User: A lone tyrosine sits in a loop among the lysines and hydrophobic side chains of a site on a Bacillota phage protein, or possibly one domain of it.

The target is: MMNINDFILSFAKAIKADSFFENIKIIKPYPNVSFAGEIKHTIVTIGLGEVDVLPEQLGDTSKYASIKINADIYVPKDKPDFANEVLVNICRVSQKFNFIGIKAEPISYSKYVKGYVLKCVLNINANVDFGGESGE

My starting nanobody is: QVQLVESGGGLVQAGGSLRLSCAASGITDDDYSMGWYRQAPGKERELVAGIIIDVDFAYYADSVKGRFTISRDNAKNTVYLQMNSLKPEDTAVYYCAAAEDFEEDDTYWGQGTQVTVSS

The two are predicted to dock like this:
Amino acid sequence: MMNINDFILSFAKAIKADSFFENIKIIKPYPNVSFAGEIKHTIVTIGLGEVDVLPEQLGDTSKYASIKINADIYVPKDKPDFANEVLVNICRVSQKFNFIGIKAEPISYSKYVKGYVLKCVLNINANVDFGGESGE
Amino acid sequence: QVQLVESGGGLVQAGGSLRLSCAASGITDDDYSMGWYRQAPGKERELVAGIIIDVDFAYYADSVKGRFTISRDNAKNTVYLQMNSLKPEDTAVYYCAAAEDFEEDDTYWGQGTQVTVSS
Repeated sequence: MMNINDFILSFAKAIKADSFFENIKIIKPYPNVSFAGEIKHTIVTIGLGEVDVLPEQLGDTSKYASIKINADIYVPKDKPDFANEVLVNICRVSQKFNFIGIKAEPISYSKYVKGYVLKCVLNINANVDFGGESGE
Repeated sequence: QVQLVESGGGLVQAGGSLRLSCAASGITDDDYSMGWYRQAPGKERELVAGIIIDVDFAYYADSVKGRFTISRDNAKNTVYLQMNSLKPEDTAVYYCAAAEDFEEDDTYWGQGTQVTVSS
């Protein structure tokens, strides 16, 4: 049984603890905001993406779900190819988890951060505890 | 223990400027963000601007982007919010906040400082 928030925290902690990520900032995405100014350091955001839940019978507190985790990689403009290296290392650390797939979009330039962005989505299927009454 | 102290609020005419300050103490790691939230009467508290301390990188709510600038002074462990081109809808209590990365979910809050923009 999975708690989605605890899973995301565990994955982010595993990334942050890996020696490759020692000088890479790992943060939560912030809703309804945008980055401003030129990034000077590599940043990875890790947060919940799309969740697909099958309807279950009334009264069930857990459901089978397809869960996507967004790992967006931001690199300074003078190091576009470093985004690929970050992706490879995200994939390597993700092997400690039961992801069934990882999909990355092509690297693109962002005028808002004056740097490059690689959007990565990691997919896992699990029975999820969406919060029950007693006994969680 | 983390303590955040705001200052710099007040009354200002529309189109005017204010500079808020937040002095922080008791934060021992560089793995944190500081920022400003605001709460207008009858509304929920909303993020205004933040800065990721160890990489010195700022982010803004769309409603204030281009008018507000967040910055810091590491020598004084202080974060500033420069508010230009103020509008009556910017009227709110502004709170300094600090949050650590994924290891803790708790946000530390300052006492708040009133900003009032008259038309």

How do they meet?

Expert: The structures are predictions, and every binding outcome is computed from their interfaces rather than measured. Numbering is sequential along each chain, with no antibody scheme.

The tyrosine is target Y30, which lies against binder Y59. In the binder's CDR2, F57 rests among target F35, I39 and I43, while binder A58 and Y60 pair backbones with target A36 and S34. In CDR3, F102 covers a hydrophobic patch around target L9, A12 and I27. Binder D31, D54 and D101 form salt bridges with target lysines.

User: Does F57Y in the binder improve predicted affinity?

Expert: No, predicted affinity is about steady. Tyrosine keeps most of the packing, loses target V113 and hydrogen bonds to the backbone of target G37. The trade appears even, so the start remains the running best.

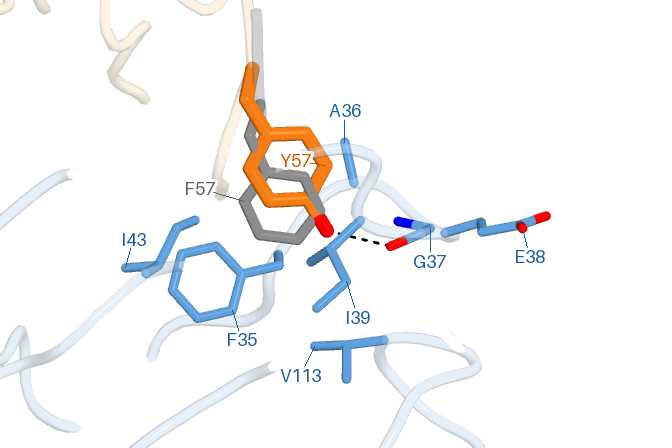
F57Y beside target F35, G37, I39 and V113, with the old side chain gray, the new one orange and target residues blue. Only one of the repeated predictions is pictured each time, with dashes for its possible hydrogen bonds; some don't hold up in repeat predictions, and the text doesn't count them.

User: For the F57Q variant, which way does modelled binding move?

Expert: Sharply upward in the model. Glutamine still lies against target F35, I39 and I43, and it hydrogen bonds to the backbone of both A36 and G37. Its flexible amide probably satisfies this loop better than either aromatic side chain can. This becomes the running best.

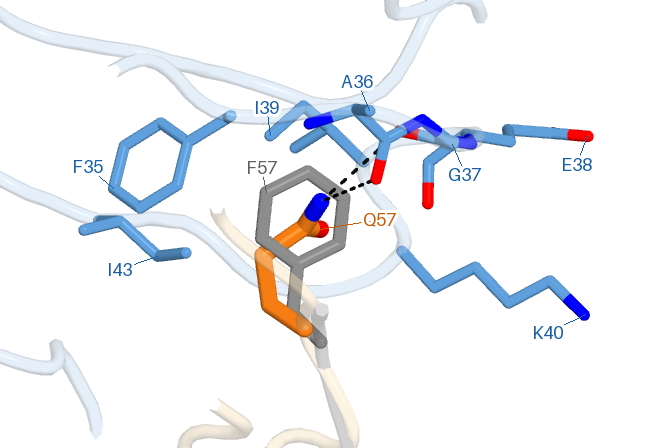
F57Q with target F35, A36, G37, I39 and I43.

User: So if I add S33R and A58P, does predicted binding go down?

Expert: No, it is predicted to rise. In CDR1, S33 has no stable partner, whereas arginine reaches target Y30, resting against it and forming a hydrogen bond. Binder P58 keeps the backbone bond to target A36 and may stiffen CDR2. Either substitution could be responsible, and both join the running best.

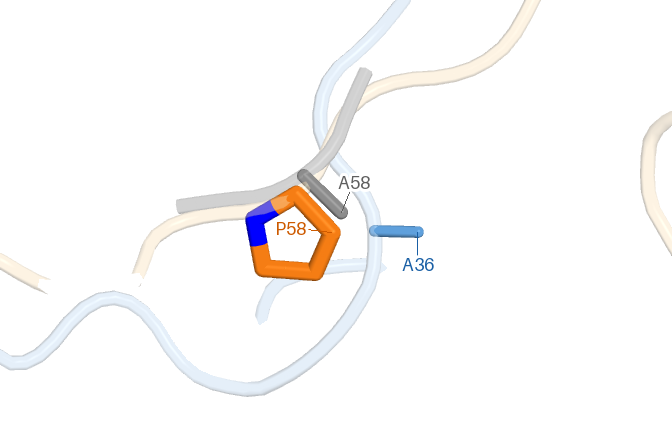
A58P beside target A36.

User: Do A99G and E104D together improve computed affinity?

Expert: No, computed affinity drops. Neither CDR3 position touches the target consistently before or after, so the contacts leave this loss unexplained. The pair is discarded.

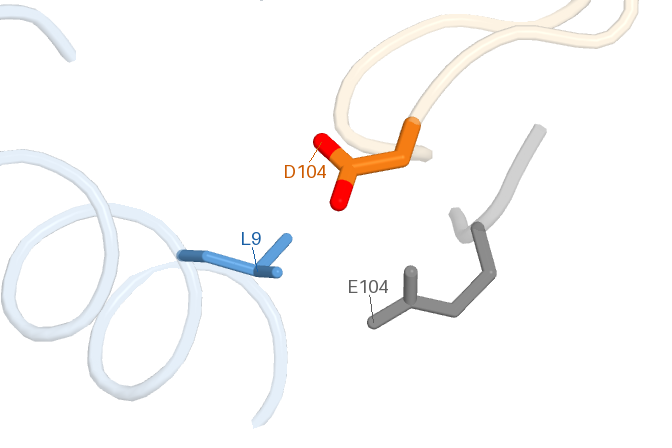
E104D near target L9.

User: Which direction does the prediction take for R33Q with F102P?

Expert: Steeply downward: predicted binding is far weaker. Binder Q33 loses the hold on target Y30, and P102 gives up the whole hydrophobic patch. Neighboring binder D101 also lets go of target I27 and K28, perhaps because proline reshapes CDR3. The two substitutions' effects cannot be separated here, and neither is kept.

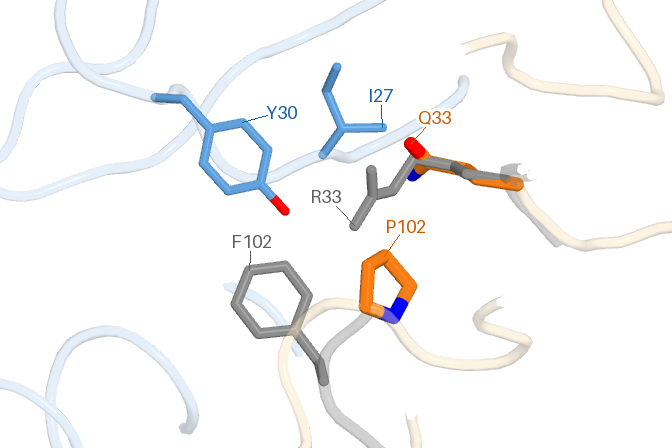
F102P and R33Q with target I27 and Y30, the old binder laid onto the new pose.

User: If I introduce D29F and F102L, does modelled binding fall?

Expert: No, modelled binding strengthens. Binder L102 retains target L9, A12, I26 and I27, gives up K16, K28 and I46, and adds K13. A smaller hydrophobic side chain thus seems sufficient for this patch. Binder D101 also gains a salt bridge to target K16. Position 29 in CDR1 makes no lasting contact as either residue, though an indirect contribution is possible. Both substitutions enter the running best.

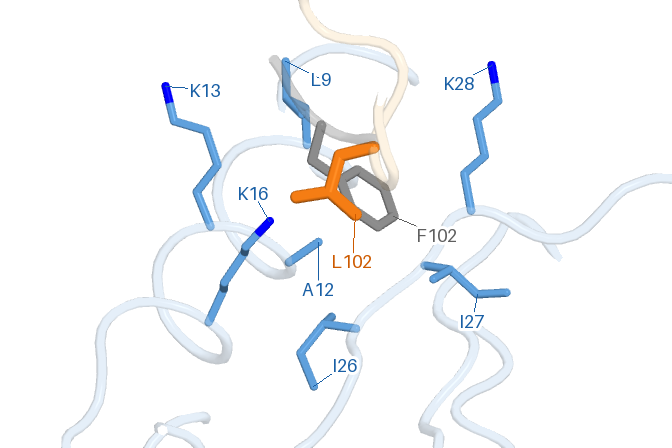
F102L among target L9, A12, K13, I26 and I27.

User: Is D105G expected to improve affinity?

Expert: No, expected affinity stays about level. This CDR3 position has no steady partner with or without its side chain. The salt bridge from binder D101 to target K16 disappears, apparently at little cost. The running best is unchanged.

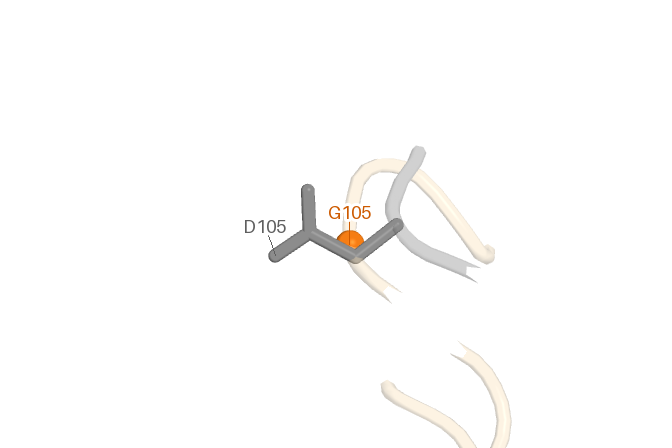
D105G, with no target residue close enough to be drawn.

User: For V55I with D101I, what is the direction of any predicted change?

Expert: Downward: predicted binding deteriorates. In CDR2, I55 adds target K25 and I43 to valine's contact with H41. Binder I101 still touches target K25 and I27, but loses aspartate's salt bridges to K16 and K25 and the backbone bond to K28. Binder D31 picks up both bridges, yet the lost polar contacts may still outweigh the extra packing. Neither substitution is isolated, and neither is carried forward.

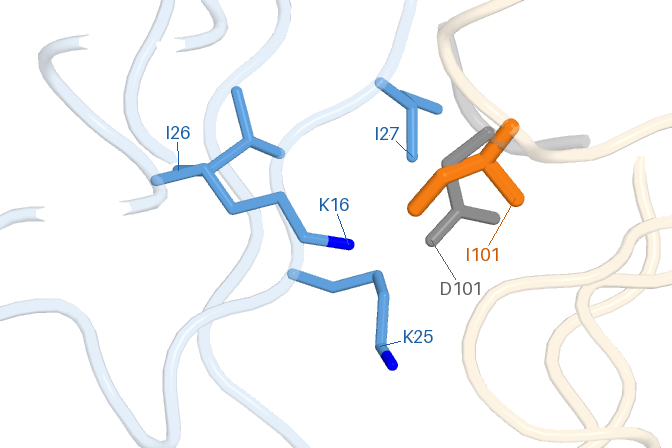
D101I with target K16, K25, I26 and I27.

User: So with I52L and E103F, does computed binding go down?

Expert: Yes, computed binding drops. Binder I52 touches target K25, I27 and F35, while leucine keeps only I27. Binder E103 has a salt bridge to target K28 and a hydrogen bond to Y30. Phenylalanine loses both and moves onto the hydrophobic patch, where it may compete with binder L102. Either change could hurt, and the running best stands.

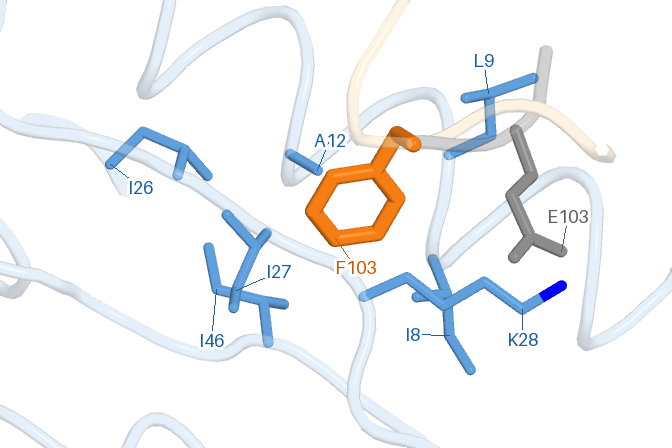
E103F against target L9, A12, I26, I27, K28 and I46.

User: Does T107A improve affinity in the model?

Expert: No, modelled affinity falls, so threonine stays. Neither residue at this CDR3 position engages the target. Elsewhere, binder D101 loses its bonds to target K16 and K28, and binder L102 leaves target L9, although other salt bridges form. Threonine may help support the loop's shape.

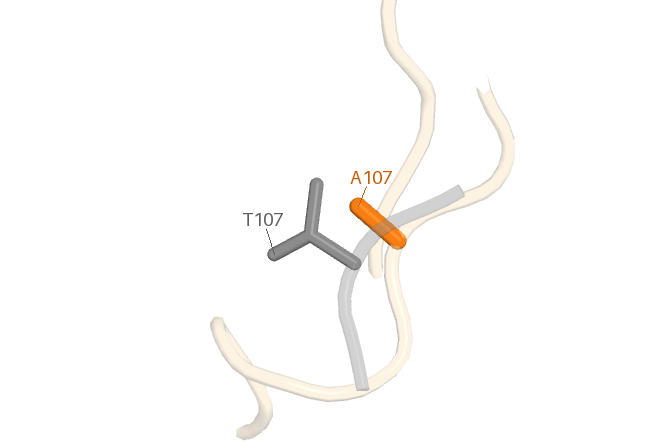
T107A, with no target residue near enough to show.

User: Which way does predicted binding go for the R33W variant?

Expert: Far downward, by the prediction. Binder R33 lies against target Y30 and hydrogen bonds to both that residue and the backbone of K28. Tryptophan holds no stable contact, probably because its rigid rings cannot reproduce arginine's reach and hydrogen bonding. Arginine is retained.

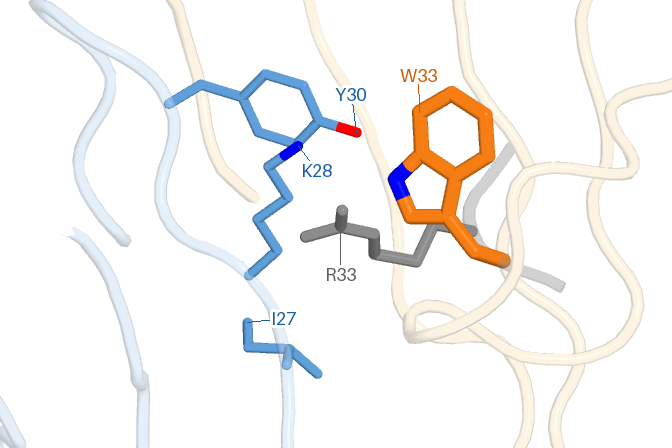
R33W with target I27, K28 and Y30.

User: If I combine D30N and D105G, does expected binding weaken?

Expert: No, it is expected to hold about steady. These CDR1 and CDR3 positions lack persistent target contacts before and after, so their charges appear dispensable. Binder D62 loses a backbone bond to target N32 without an evident penalty. The running best stays as it is.

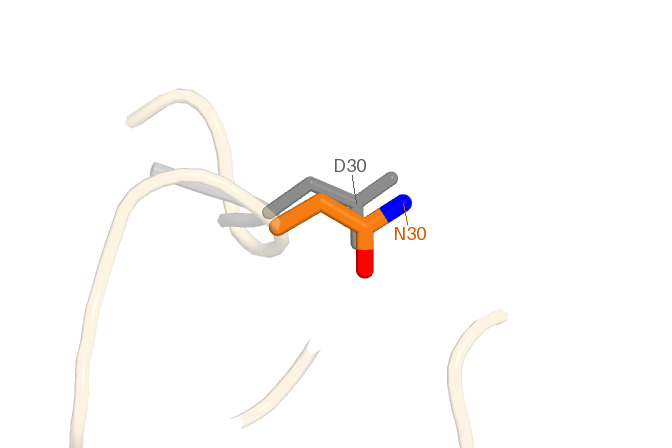
D30N, with no target residue within drawing distance.

User: Does pairing A99G with D105G improve predicted affinity?

Expert: No, predicted affinity is much the same. Binder A99 only grazes target Y30, and glycine loses that touch. Meanwhile binder G105 now brushes that tyrosine and binder D106 hydrogen bonds to it, perhaps offsetting contacts lost with target L9, K16 and N32. The pair is not adopted.

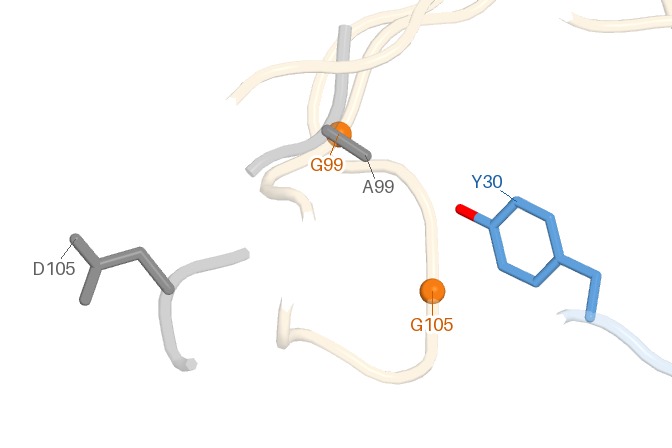
A99G and D105G near target Y30.

User: On the present running best, which way do A99G and E104D move computed binding?

Expert: Downward: computed binding weakens again. Here binder E104 lies against target L9 and K13 and forms a salt bridge with the latter. The shorter aspartate bridges to target K28 instead, while binder G99 loses the light touch on target Y30. Since A99G is tolerated alongside D105G, E104D is the likelier cause. Both are set aside.

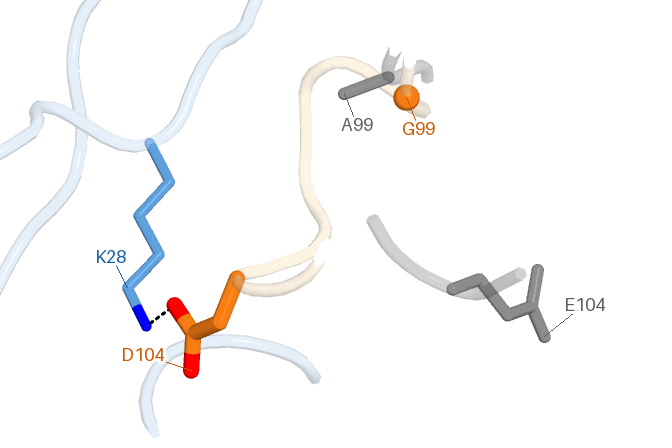
E104D and A99G with target K28, the old binder laid onto the new pose.

User: So if I introduce R33Y, does modelled binding go down?

Expert: Yes, modelled binding drops heavily. The new tyrosine touches target I27 but loses arginine's hydrogen bonds to K28 and Y30. Binder Y59 also parts from target Y30. As with tryptophan, an aromatic ring seems a poor replacement for a long hydrogen bond donor, so R33 remains.

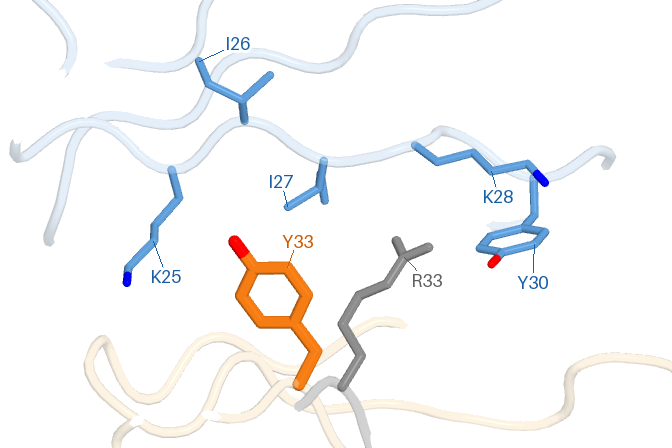
R33Y with target K25, I26, I27, K28 and Y30.

User: Does E100K improve expected affinity?

Expert: No, expected affinity declines. Neither residue at this CDR3 position has a steady target contact, but binder E103 switches its salt bridge from target K28 to K13, and binder L102 loses target L9. Reversing a charge near a lysine-rich surface may disturb the loop's placement. E100 is kept.

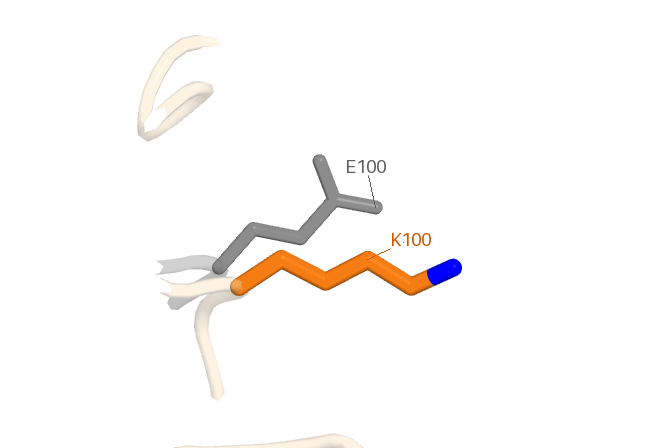
E100K, with no target residue close enough to appear.

User: Which design is best overall?

Expert: The one carrying D29F, S33R, F57Q, A58P and F102L, which has a confidently modelled interface and is predicted to bind far better than the start.

Its sequence is: QVQLVESGGGLVQAGGSLRLSCAASGITFDDYRMGWYRQAPGKERELVAGIIIDVDQPYYADSVKGRFTISRDNAKNTVYLQMNSLKPEDTAVYYCAAAEDLEEDDTYWGQGTQVTVSS

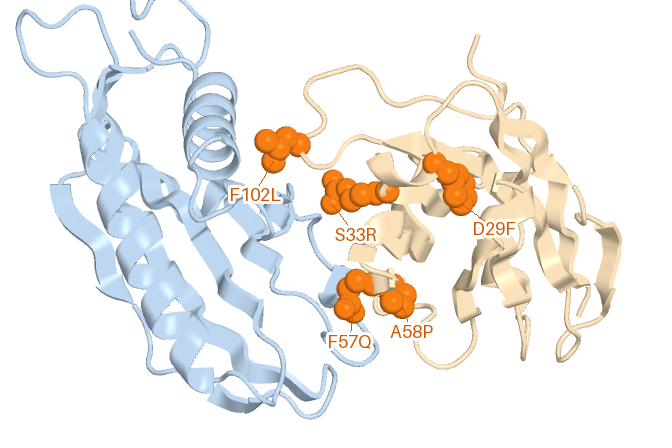
The whole final complex, with the target pale blue, the binder pale orange and side chains that differ from the start as orange spheres.

User: What does this target want from a binder?

Expert: The predictions favor long polar side chains that combine packing with hydrogen bonds to the target's backbone. Binder Q57 does this at target A36 and G37, and binder R33 at target K28 while also holding Y30. Binder P58 and Y60 add backbone pairing, and I52 and Y59 add packing around target F35.

In CDR3, they favor a hydrophobic residue such as leucine at 102 for the patch around target L9, A12 and I27. Acidic neighbors surround it: binder D101 for target K16 and K25, binder E103 for target K28, and binder E104 for target K13.

They disfavor aromatic replacements for binder R33 or Q57, lysine at 100 and alanine at 107, although those last two positions make no steady contact. Less certainly, because the evidence comes from paired substitutions, they also argue against proline at 102, hydrophobic residues at 101 or 103, and a shorter acid at 104.